Student: What part of the target does the binder cover? The target is a STAS domain-containing protein from Methanosphaera, and the binder is an antibody Fv, a heavy chain (H:) paired with a light chain (L:).
Target sequence: MVKELEVVNIIPRILSIGEIAKELFKEINKISDNEIILNFKGVEYMCVSFAQEYGHQKKLSKKKITETNISKENENLLNLSKNLYIY
Starting antibody: VH: EVQLLESGGDLIQPGGSLRLSCAASGVTISSSYMSWVRQAPGKGLEWVSIIILRGKTNYADSVKGRFTISRDNSKNTLYLQMHSLRAEDTAVYYCARLIYDKNKAVWGKGTTVTVSS VL: DIVMTQSPSFLSASVGDRVTITCRASQGIFDDLAWYQQKPGKAPKLLIQAASKLASGVPSRFSGSGSGTEFTLTISSLQPEDFATYYCQQVGLSTSTFGQGTKVEIK

Here is the predicted structure of the unmutated complex.
Amino acid sequence: MVKELEVVNIIPRILSIGEIAKELFKEINKISDNEIILNFKGVEYMCVSFAQEYGHQKKLSKKKITETNISKENENLLNLSKNLYIY
Amino acid sequence: EVQLLESGGDLIQPGGSLRLSCAASGVTISSSYMSWVRQAPGKGLEWVSIIILRGKTNYADSVKGRFTISRDNSKNTLYLQMHSLRAEDTAVYYCARLIYDKNKAVWGKGTTVTVSS
Amino acid sequence: DIVMTQSPSFLSASVGDRVTITCRASQGIFDDLAWYQQKPGKAPKLLIQAASKLASGVPSRFSGSGSGTEFTLTISSLQPEDFATYYCQQVGLSTSTFGQGTKVEIK
């Protein structure tokens, strides 16, 4: 089944530290649905640390995660950070 | 507008207990990452504790086991319960919103705890 | 715990000077760093979050840079109201630590 979550109902609108991404995925992992749509409407700022940790957590998740309503700037940051995240 | 108002600071003897309160307006405590930060006279800032998502709490090593951060969502109020107080706990205690959601980070004006015989 | 070390601990400067304060983390913290200004008898005021994002209402003469372990706060042209103590903070949800502070005084 598919579950849609508004991100700002779970974490702050200003994503200023990477640990916020860990907290987001702890909440996602409590949900029984295997397919999650994360709605980024209302997110105002995303730092590099958050974007990198988000990419890491998404890679580790067993759920199918898709993003909606993400600004071009934040989408570019997530895409850049995904490509730069190296273990 | 977000406002934080601390209260409960007092003069107390070593080994005593005290509960600090922080009444919040313009922000919902249950959806905020709230911290206590203290400053001893003439010294720098020291982080004390945080309460985050789902009520998870973390503490500085200097206060672990003696201090408990909590909140009452019905009163929109943050607390710091302090036990086994020591002279080194003497400080101004600030309630602060650590992660700012839309506006400026918010600090209260502080409440003074003095631990002295 | 992560140790945050500021330098200098104290500096004397004149109005109009360019001031640079550094903060070093004992281990990598990405850009999870904030800068604060504090005047005597007042609560701290947030200047910068995420190493370089200027807080709302803060004058543009303040800027921050760095990532990993080395961070700087720069005041491009010091004003009379900028004489204060400045703190860096490693911002974390498990632990969070402040630097020891840098007092900026008038020469």

Tutor: It covers a helix and the loops beside it. The helix offers target G18, E19, I20, E23, K26, E27 and K30, so acids and lysines alternate with small or greasy spots. One loop brings target P12, R13, I14, S16 and I17, and another brings target Y45 and C47, leading into V48, S49 and Q52. H: mostly faces the charged helix and R13, while L: faces I17, E19, Y45 and the V48–S49 stretch. Antibody residues are numbered straight along each chain. Every structure and every verdict here is computed; no laboratory binding measurement supports them.

Student: The starting antibody is the first incumbent. What does H:I99V/H:K102P do, with both swaps in CDR-H3?

Tutor: Predicted binding is much weaker, so the incumbent stays. H:I99 rests against target P12 and I17, and H:K102 sits near target R13, a like charge. The candidate's modelled complex has no dependable arrangement, so its new contacts can't be read. Valine's smaller side chain may fill the greasy patch less well, but the pair can't be separated.

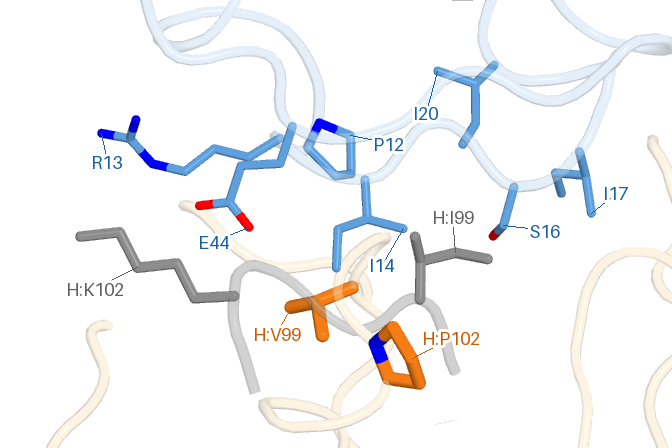
H:I99V/H:K102P laid onto the earlier pose near target P12, R13 and I17, with the old side chains gray, the new ones orange and the target's residues blue. Only one of the repeated predictions is pictured each time, with dashes for its possible hydrogen bonds; the description keeps to bonds found in a majority of the models.

Student: Next is H:Y33S/H:I52M, in CDR-H1 and CDR-H2.

Tutor: This candidate is predicted to destabilize the complex severely, and the incumbent holds. H:Y33 grazes target I11, P12, I20 and E23, while H:I52 lies against E23. The model gives no trustworthy placement for either replacement. Serine gives up the broad aromatic ring, a plausible cost, though methionine's share is unknown.

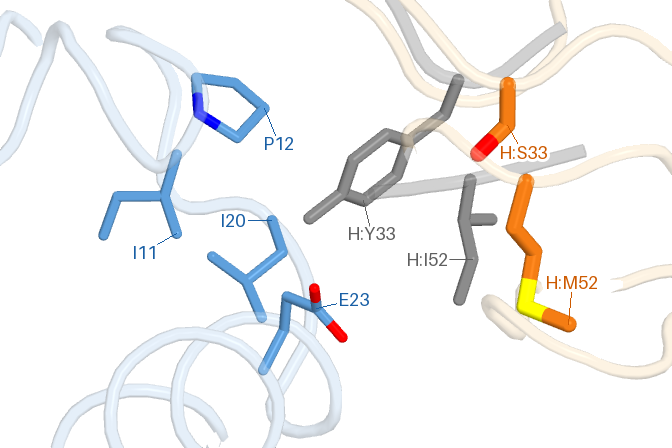
H:Y33S/H:I52M near target P12, I20 and E23.

Student: How about H:Y33D in CDR-H1 with L:L93F in CDR-L3?

Tutor: It is expected to reduce affinity greatly, so neither swap is kept. L:L93 nestles against target I17 and E19, and its backbone hydrogen-bonds to E19. Again the new contacts can't be resolved. An acid at H:33 would sit near target E23, so charge repulsion is a likely problem; whether the larger ring at L:93 also hurts is open.

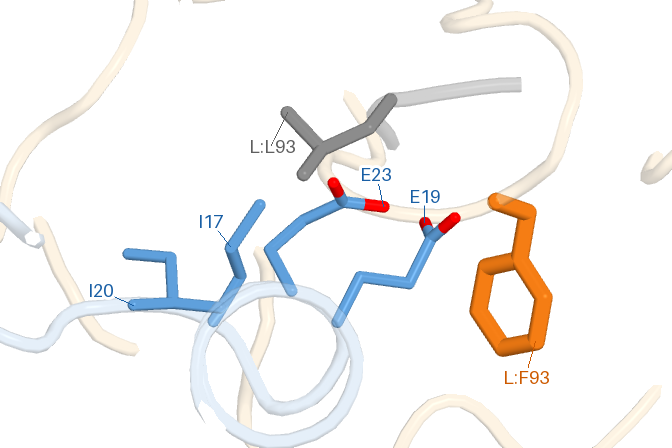
L:L93F laid onto the earlier pose near target I17, E19 and E23.

Student: And H:K56Y/L:L93Y, in CDR-H2 and CDR-L3?

Tutor: A large predicted loss, and the incumbent is unchanged. H:K56 starts near target K26, a like charge, so removing it might look attractive. L:L93 starts in its contact with target I17 and E19. The candidate's interface isn't modelled reliably. One possible reason is that tyrosine is too bulky and polar for leucine's spot, but the swaps arrive together.

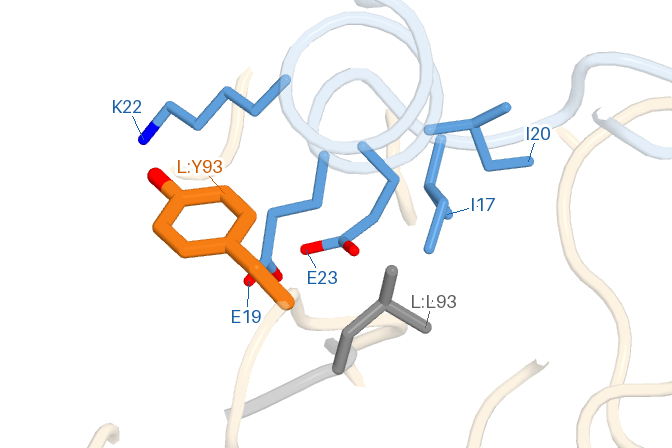
L:L93Y laid onto the earlier pose near target I17, E19 and E23.

Student: Then a single swap, L:S94T in CDR-L3.

Tutor: Predicted binding is about the same, so the incumbent stays. L:S94 hydrogen-bonds to target E19 through both its backbone and its side chain, and threonine keeps both. That fits the chemistry: each residue carries a hydroxyl, and the extra methyl seems to matter little.

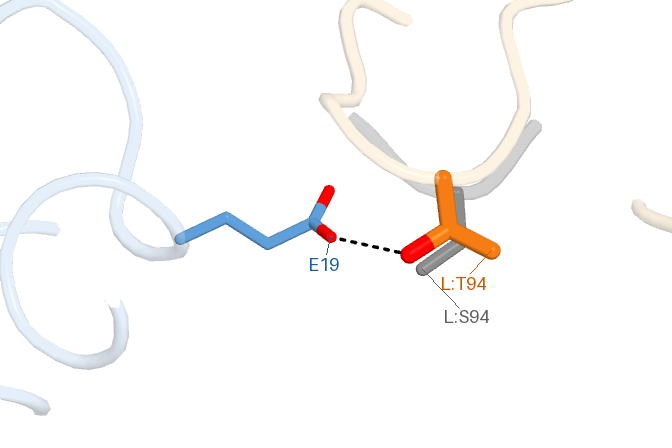
L:S94T beside target E19.

Student: What of H:D101Y in CDR-H3 with L:S94L in CDR-L3?

Tutor: This one is predicted to weaken the complex drastically, and it is not carried forward. The side chain of H:D101 hydrogen-bonds to the backbone of target R13, and L:S94 bonds to E19. No believable pose shows what replaces them. Tyrosine lacks the negative charge that suits R13, and leucine lacks the hydroxyl used at E19; either loss could contribute.

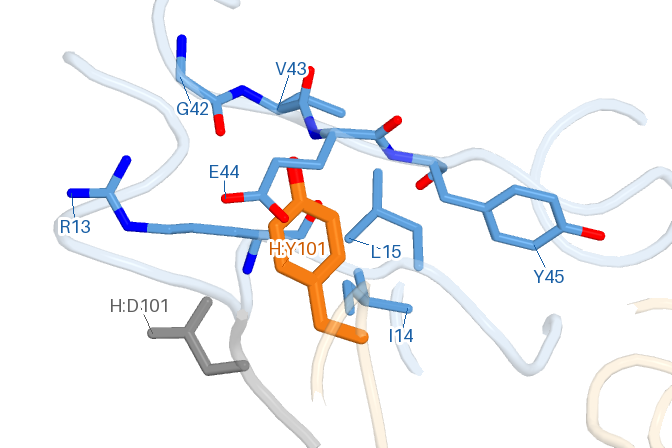
H:D101Y laid onto the earlier pose near target R13, I14 and E44.

Student: Now H:Y100I in CDR-H3 and L:G92D in CDR-L3.

Tutor: Affinity is expected to fall sharply, leaving the incumbent in place. H:Y100 only brushes target I14, and L:G92 only brushes I17 and E19. The new arrangement is uncertain. An acid at L:92 would face target E19, so repulsion is a reasonable suspicion, but the isoleucine swap isn't tested alone.

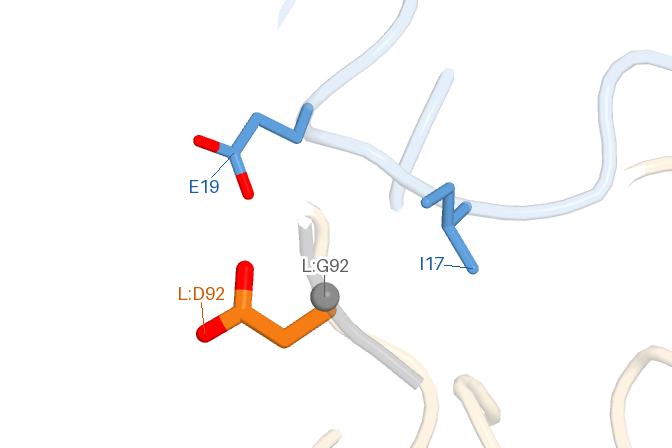
L:G92D near target I17 and E19.

Student: Does the opposite charge do better there? Take L:D31E/L:G92R, in CDR-L1 and CDR-L3.

Tutor: No, predicted binding is again far weaker, and the incumbent remains. L:D31 touches target C47, and its side chain hydrogen-bonds to the backbone of V48 and S49. The model can't place the new side chains with confidence. Arginine's charge should suit E19, so attraction alone evidently doesn't rescue this pair. Its bulk where glycine sat may be a difficulty, as may the longer acid at L:31.

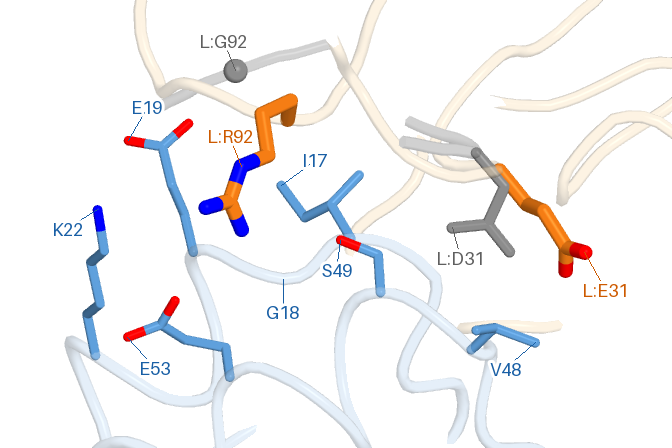
L:D31E/L:G92R laid onto the earlier pose near target E19, V48 and S49.

Student: Next, H:I52T in CDR-H2 with L:K53F in CDR-L2.

Tutor: This candidate is predicted to stabilize the complex, a plain gain, so both swaps carry forward. H:T52 now only skims target E23, where isoleucine leaned on it. L:K53 lay along target Y45; L:F53 does too, and adds I14. Elsewhere, L:F30 gains contact with target Q52 and L:L93 with E23. An aromatic side chain probably suits Y45 and I14 better than a charged one, though the credit belongs to the pair.

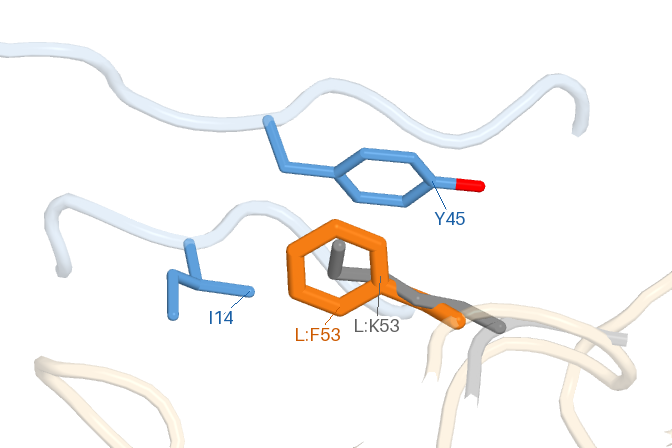
L:K53F near target I14 and Y45.

Student: On that new incumbent, what about L:F53L/L:G92S, in CDR-L2 and CDR-L3?

Tutor: Predicted binding is stronger again, by a plain margin, and this pair becomes the incumbent. L:L53 keeps target Y45 but drops I14. L:S92 forms a hydrogen bond to target E19, where glycine merely grazed it. A small polar side chain plausibly suits that acid, but the two swaps aren't separated.

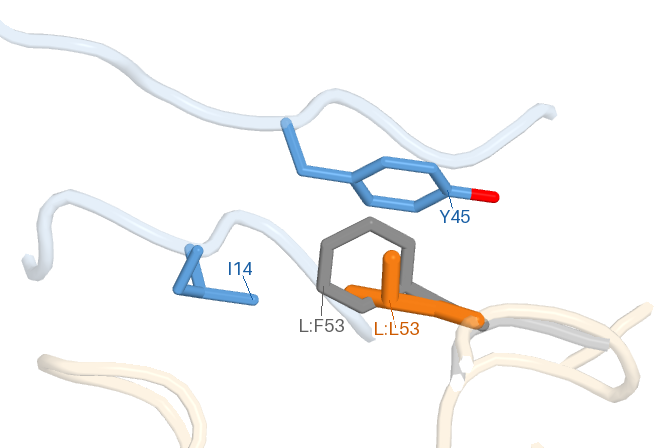
L:F53L near target I14 and Y45.

Student: H:Y100K in CDR-H3 with L:L53I in CDR-L2?

Tutor: The computed result is much worse, so L:L53 and H:Y100 stay. The tyrosine grazes target I14, and the leucine rests on Y45. Nothing about the candidate's own contacts is certain. A charged lysine is a poor match for nonpolar I14, which may be part of the trouble; the isoleucine's effect can't be isolated.

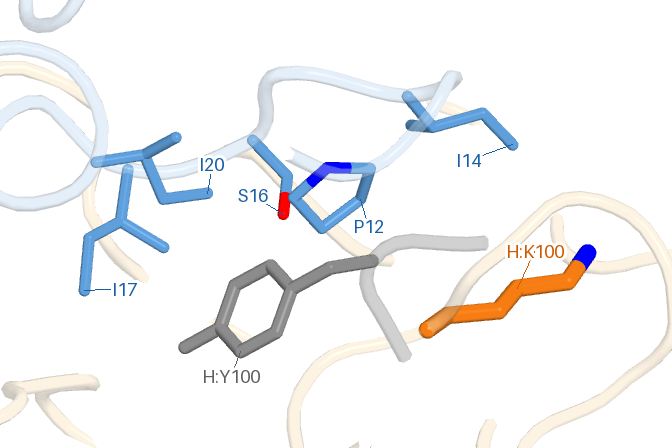
H:Y100K near target P12, I14 and I17.

Student: And H:T52D alone, in CDR-H2?

Tutor: It is expected to reduce affinity, plainly rather than drastically, and the incumbent keeps its threonine. H:T52 lightly touches target E23; H:D52 puts a second negative charge beside it. L:Q49 also loses its contact with target S16. Repulsion between the two acids is the likeliest reason, and here no partner swap blurs the comparison.

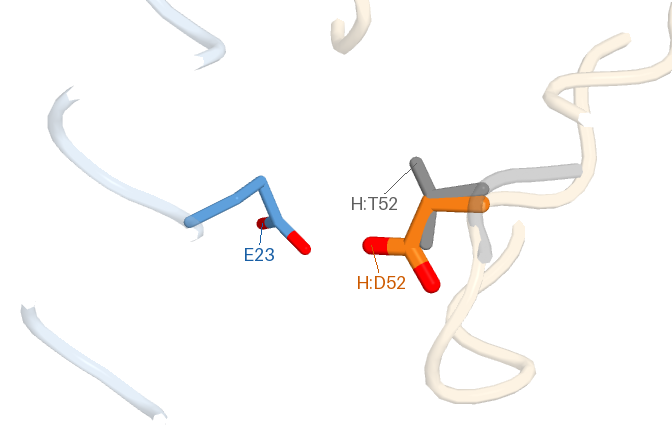
H:T52D beside target E23.

Student: Now three in the light chain: L:Q49S in the framework, and L:V91A/L:L93N in CDR-L3.

Tutor: Predicted binding collapses to far weaker, and none of the three is adopted. L:Q49 touches and hydrogen-bonds to target S16, L:V91 covers I17, and L:L93 spans I17, E19 and E23. The replacements have no settled modelled position. Together they trim nonpolar surface around I17, which probably hurts, but no one swap can be blamed.

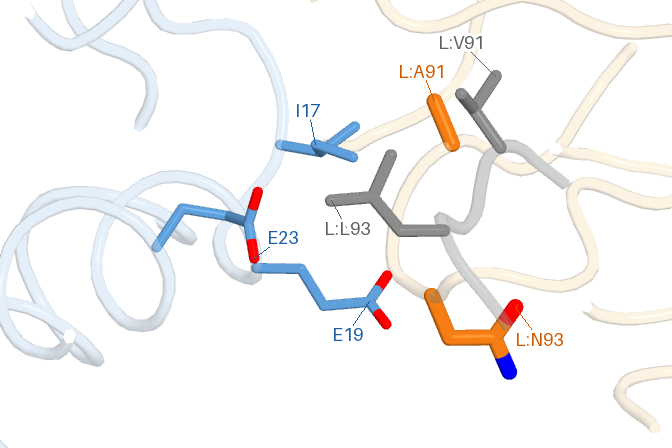
L:V91A/L:L93N laid onto the earlier pose near target I17, E19 and E23.

Student: L:F30L, on its own in CDR-L1?

Tutor: It is predicted to stabilize the complex, a plain improvement, so L:L30 joins the incumbent. Phenylalanine touches target S49 and Q52; leucine keeps only S49. The gain therefore comes despite a lost contact, and the contacts don't explain it. What is clear is that the swap alone accounts for the predicted change.

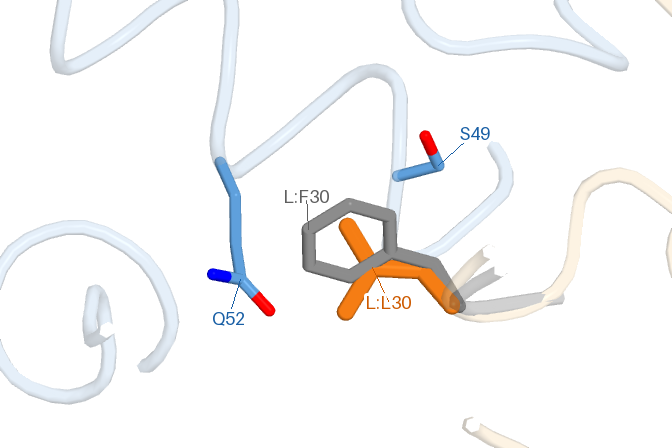
L:F30L near target S49 and Q52.

Student: Then H:Y100F in CDR-H3 with L:D31E in CDR-L1 and L:V91D in CDR-L3.

Tutor: A large predicted loss, and the incumbent stays. Yet the swapped positions look little changed: H:F100 still grazes target I14 and now P12, L:E31 keeps its contacts at C47, V48 and S49, and L:D91 still touches I17. Farther off, H:Y33 loses E23 and H:I99 loses I17, while H:L53 gains I11 and P12, and L:S94 gains a hydrogen bond to E19. An acid against nonpolar I17 is a plausible fault, but the contacts don't account for so large a drop.

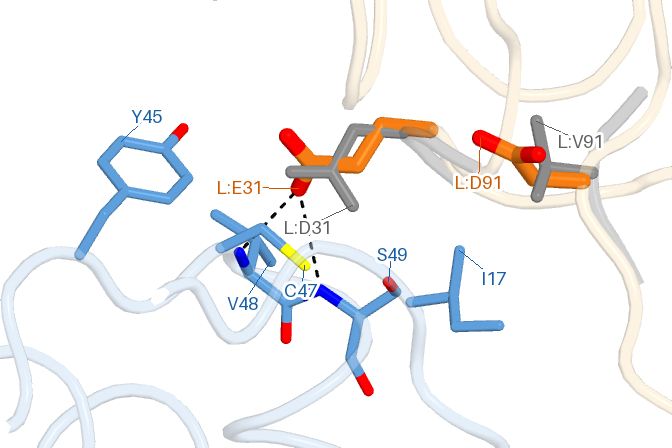
L:D31E/L:V91D near target I17, V48 and S49.

Student: L:D31Y/L:L53F, in CDR-L1 and CDR-L2?

Tutor: This candidate is predicted to bind far more weakly, so it is set aside. L:Y31 keeps target V48 but loses C47, and only its backbone now hydrogen-bonds, to S49. L:F53 regains I14 alongside Y45, and L:D32 loses its bond to the backbone of G18. Losing the acid's side-chain hydrogen bonds probably matters, though the pair leaves that unproven.

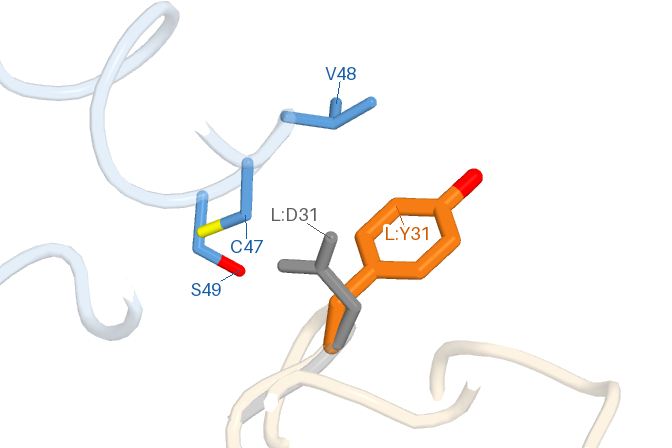
L:D31Y near target C47, V48 and S49.

Student: And H:L53V in CDR-H2 with H:K102G/H:N103D in CDR-H3?

Tutor: Predicted binding is stronger, a plain gain, and all three swaps carry forward. H:L53 skimmed target I10 and I11; H:V53 has no lasting contact. H:K102 brushed I14 and E44, whereas H:G102 brushes R13 and I14. H:N103 touched nothing steadily, and H:D103 now grazes R13. Nearby, H:D101 settles against R13, and H:Y33 gains I20 and a hydrogen bond to E23. In return, H:I99 loses I20, L:Q49 its hydrogen bond to S16, and L:A50 its contact with Y45. An added acid near positively charged R13 may help, but the three share the credit.

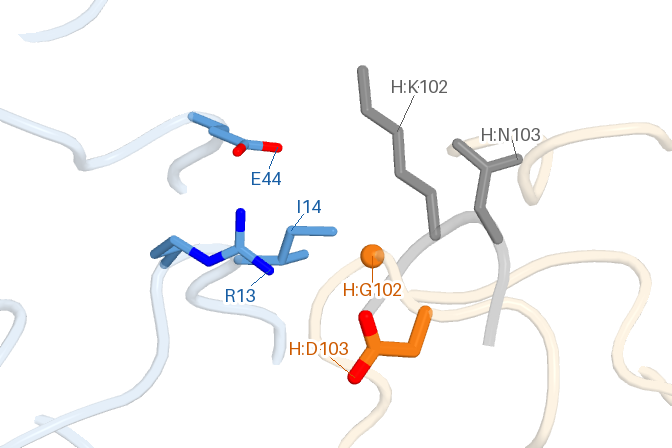
H:K102G/H:N103D near target R13, I14 and E44.

Student: Which design stands at the end?

Tutor: The one just adopted. It carries H:I52T/H:L53V/H:K102G/H:N103D and L:F30L/L:K53L/L:G92S, and its predicted binding is far stronger than the starting antibody's.
Final antibody: VH: EVQLLESGGDLIQPGGSLRLSCAASGVTISSSYMSWVRQAPGKGLEWVSIITVRGKTNYADSVKGRFTISRDNSKNTLYLQMHSLRAEDTAVYYCARLIYDGDKAVWGKGTTVTVSS VL: DIVMTQSPSFLSASVGDRVTITCRASQGILDDLAWYQQKPGKAPKLLIQAASLLASGVPSRFSGSGSGTEFTLTISSLQPEDFATYYCQQVSLSTSTFGQGTKVEIK

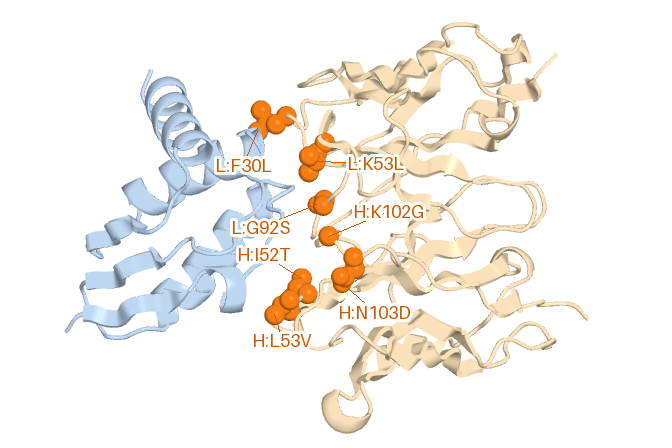
The whole final complex, with the target pale blue, the binder pale orange and the side chains that differ from the start shown as orange spheres.

Student: So what does this target want from a binder?

Tutor: The predictions favor matching each patch by charge and size. Around target R13, they favor acids: H:D101 forms a salt bridge with it in the final model, and the one candidate that removes that acid fares badly, though with a partner swap. On the helix, H:R54 pairs with target E27 and is never varied. Near E23, the predictions favor H:Y33, which hydrogen-bonds to it, and an uncharged H:52; the aspartate there is the clearest warning, because it is tested alone.

Around target I17, keep compact nonpolar side chains at L:V91 and L:L93. Every replacement tried at either fares far worse, always in company. At E19, small hydroxyl side chains look right: L:94 accepts serine or threonine equally, and L:S92 arrives in a favorable pair, while aspartate and arginine at L:92 both appear in poor ones.

Against Y45, leucine at L:53 is the best supported choice, with phenylalanine's record mixed. At V48 and S49, keep L:D31, since glutamate and tyrosine appear only in losing combinations, and prefer leucine at L:30, a swap that gains by itself. H:Y100 is also best left alone, as isoleucine, lysine and phenylalanine all sit in poor candidates.

Above all, avoid placing acids beside E19 or E23, and be wary of bulk or polarity at the I17 patch. Where swaps came together, treat the lesson as a lead to test singly.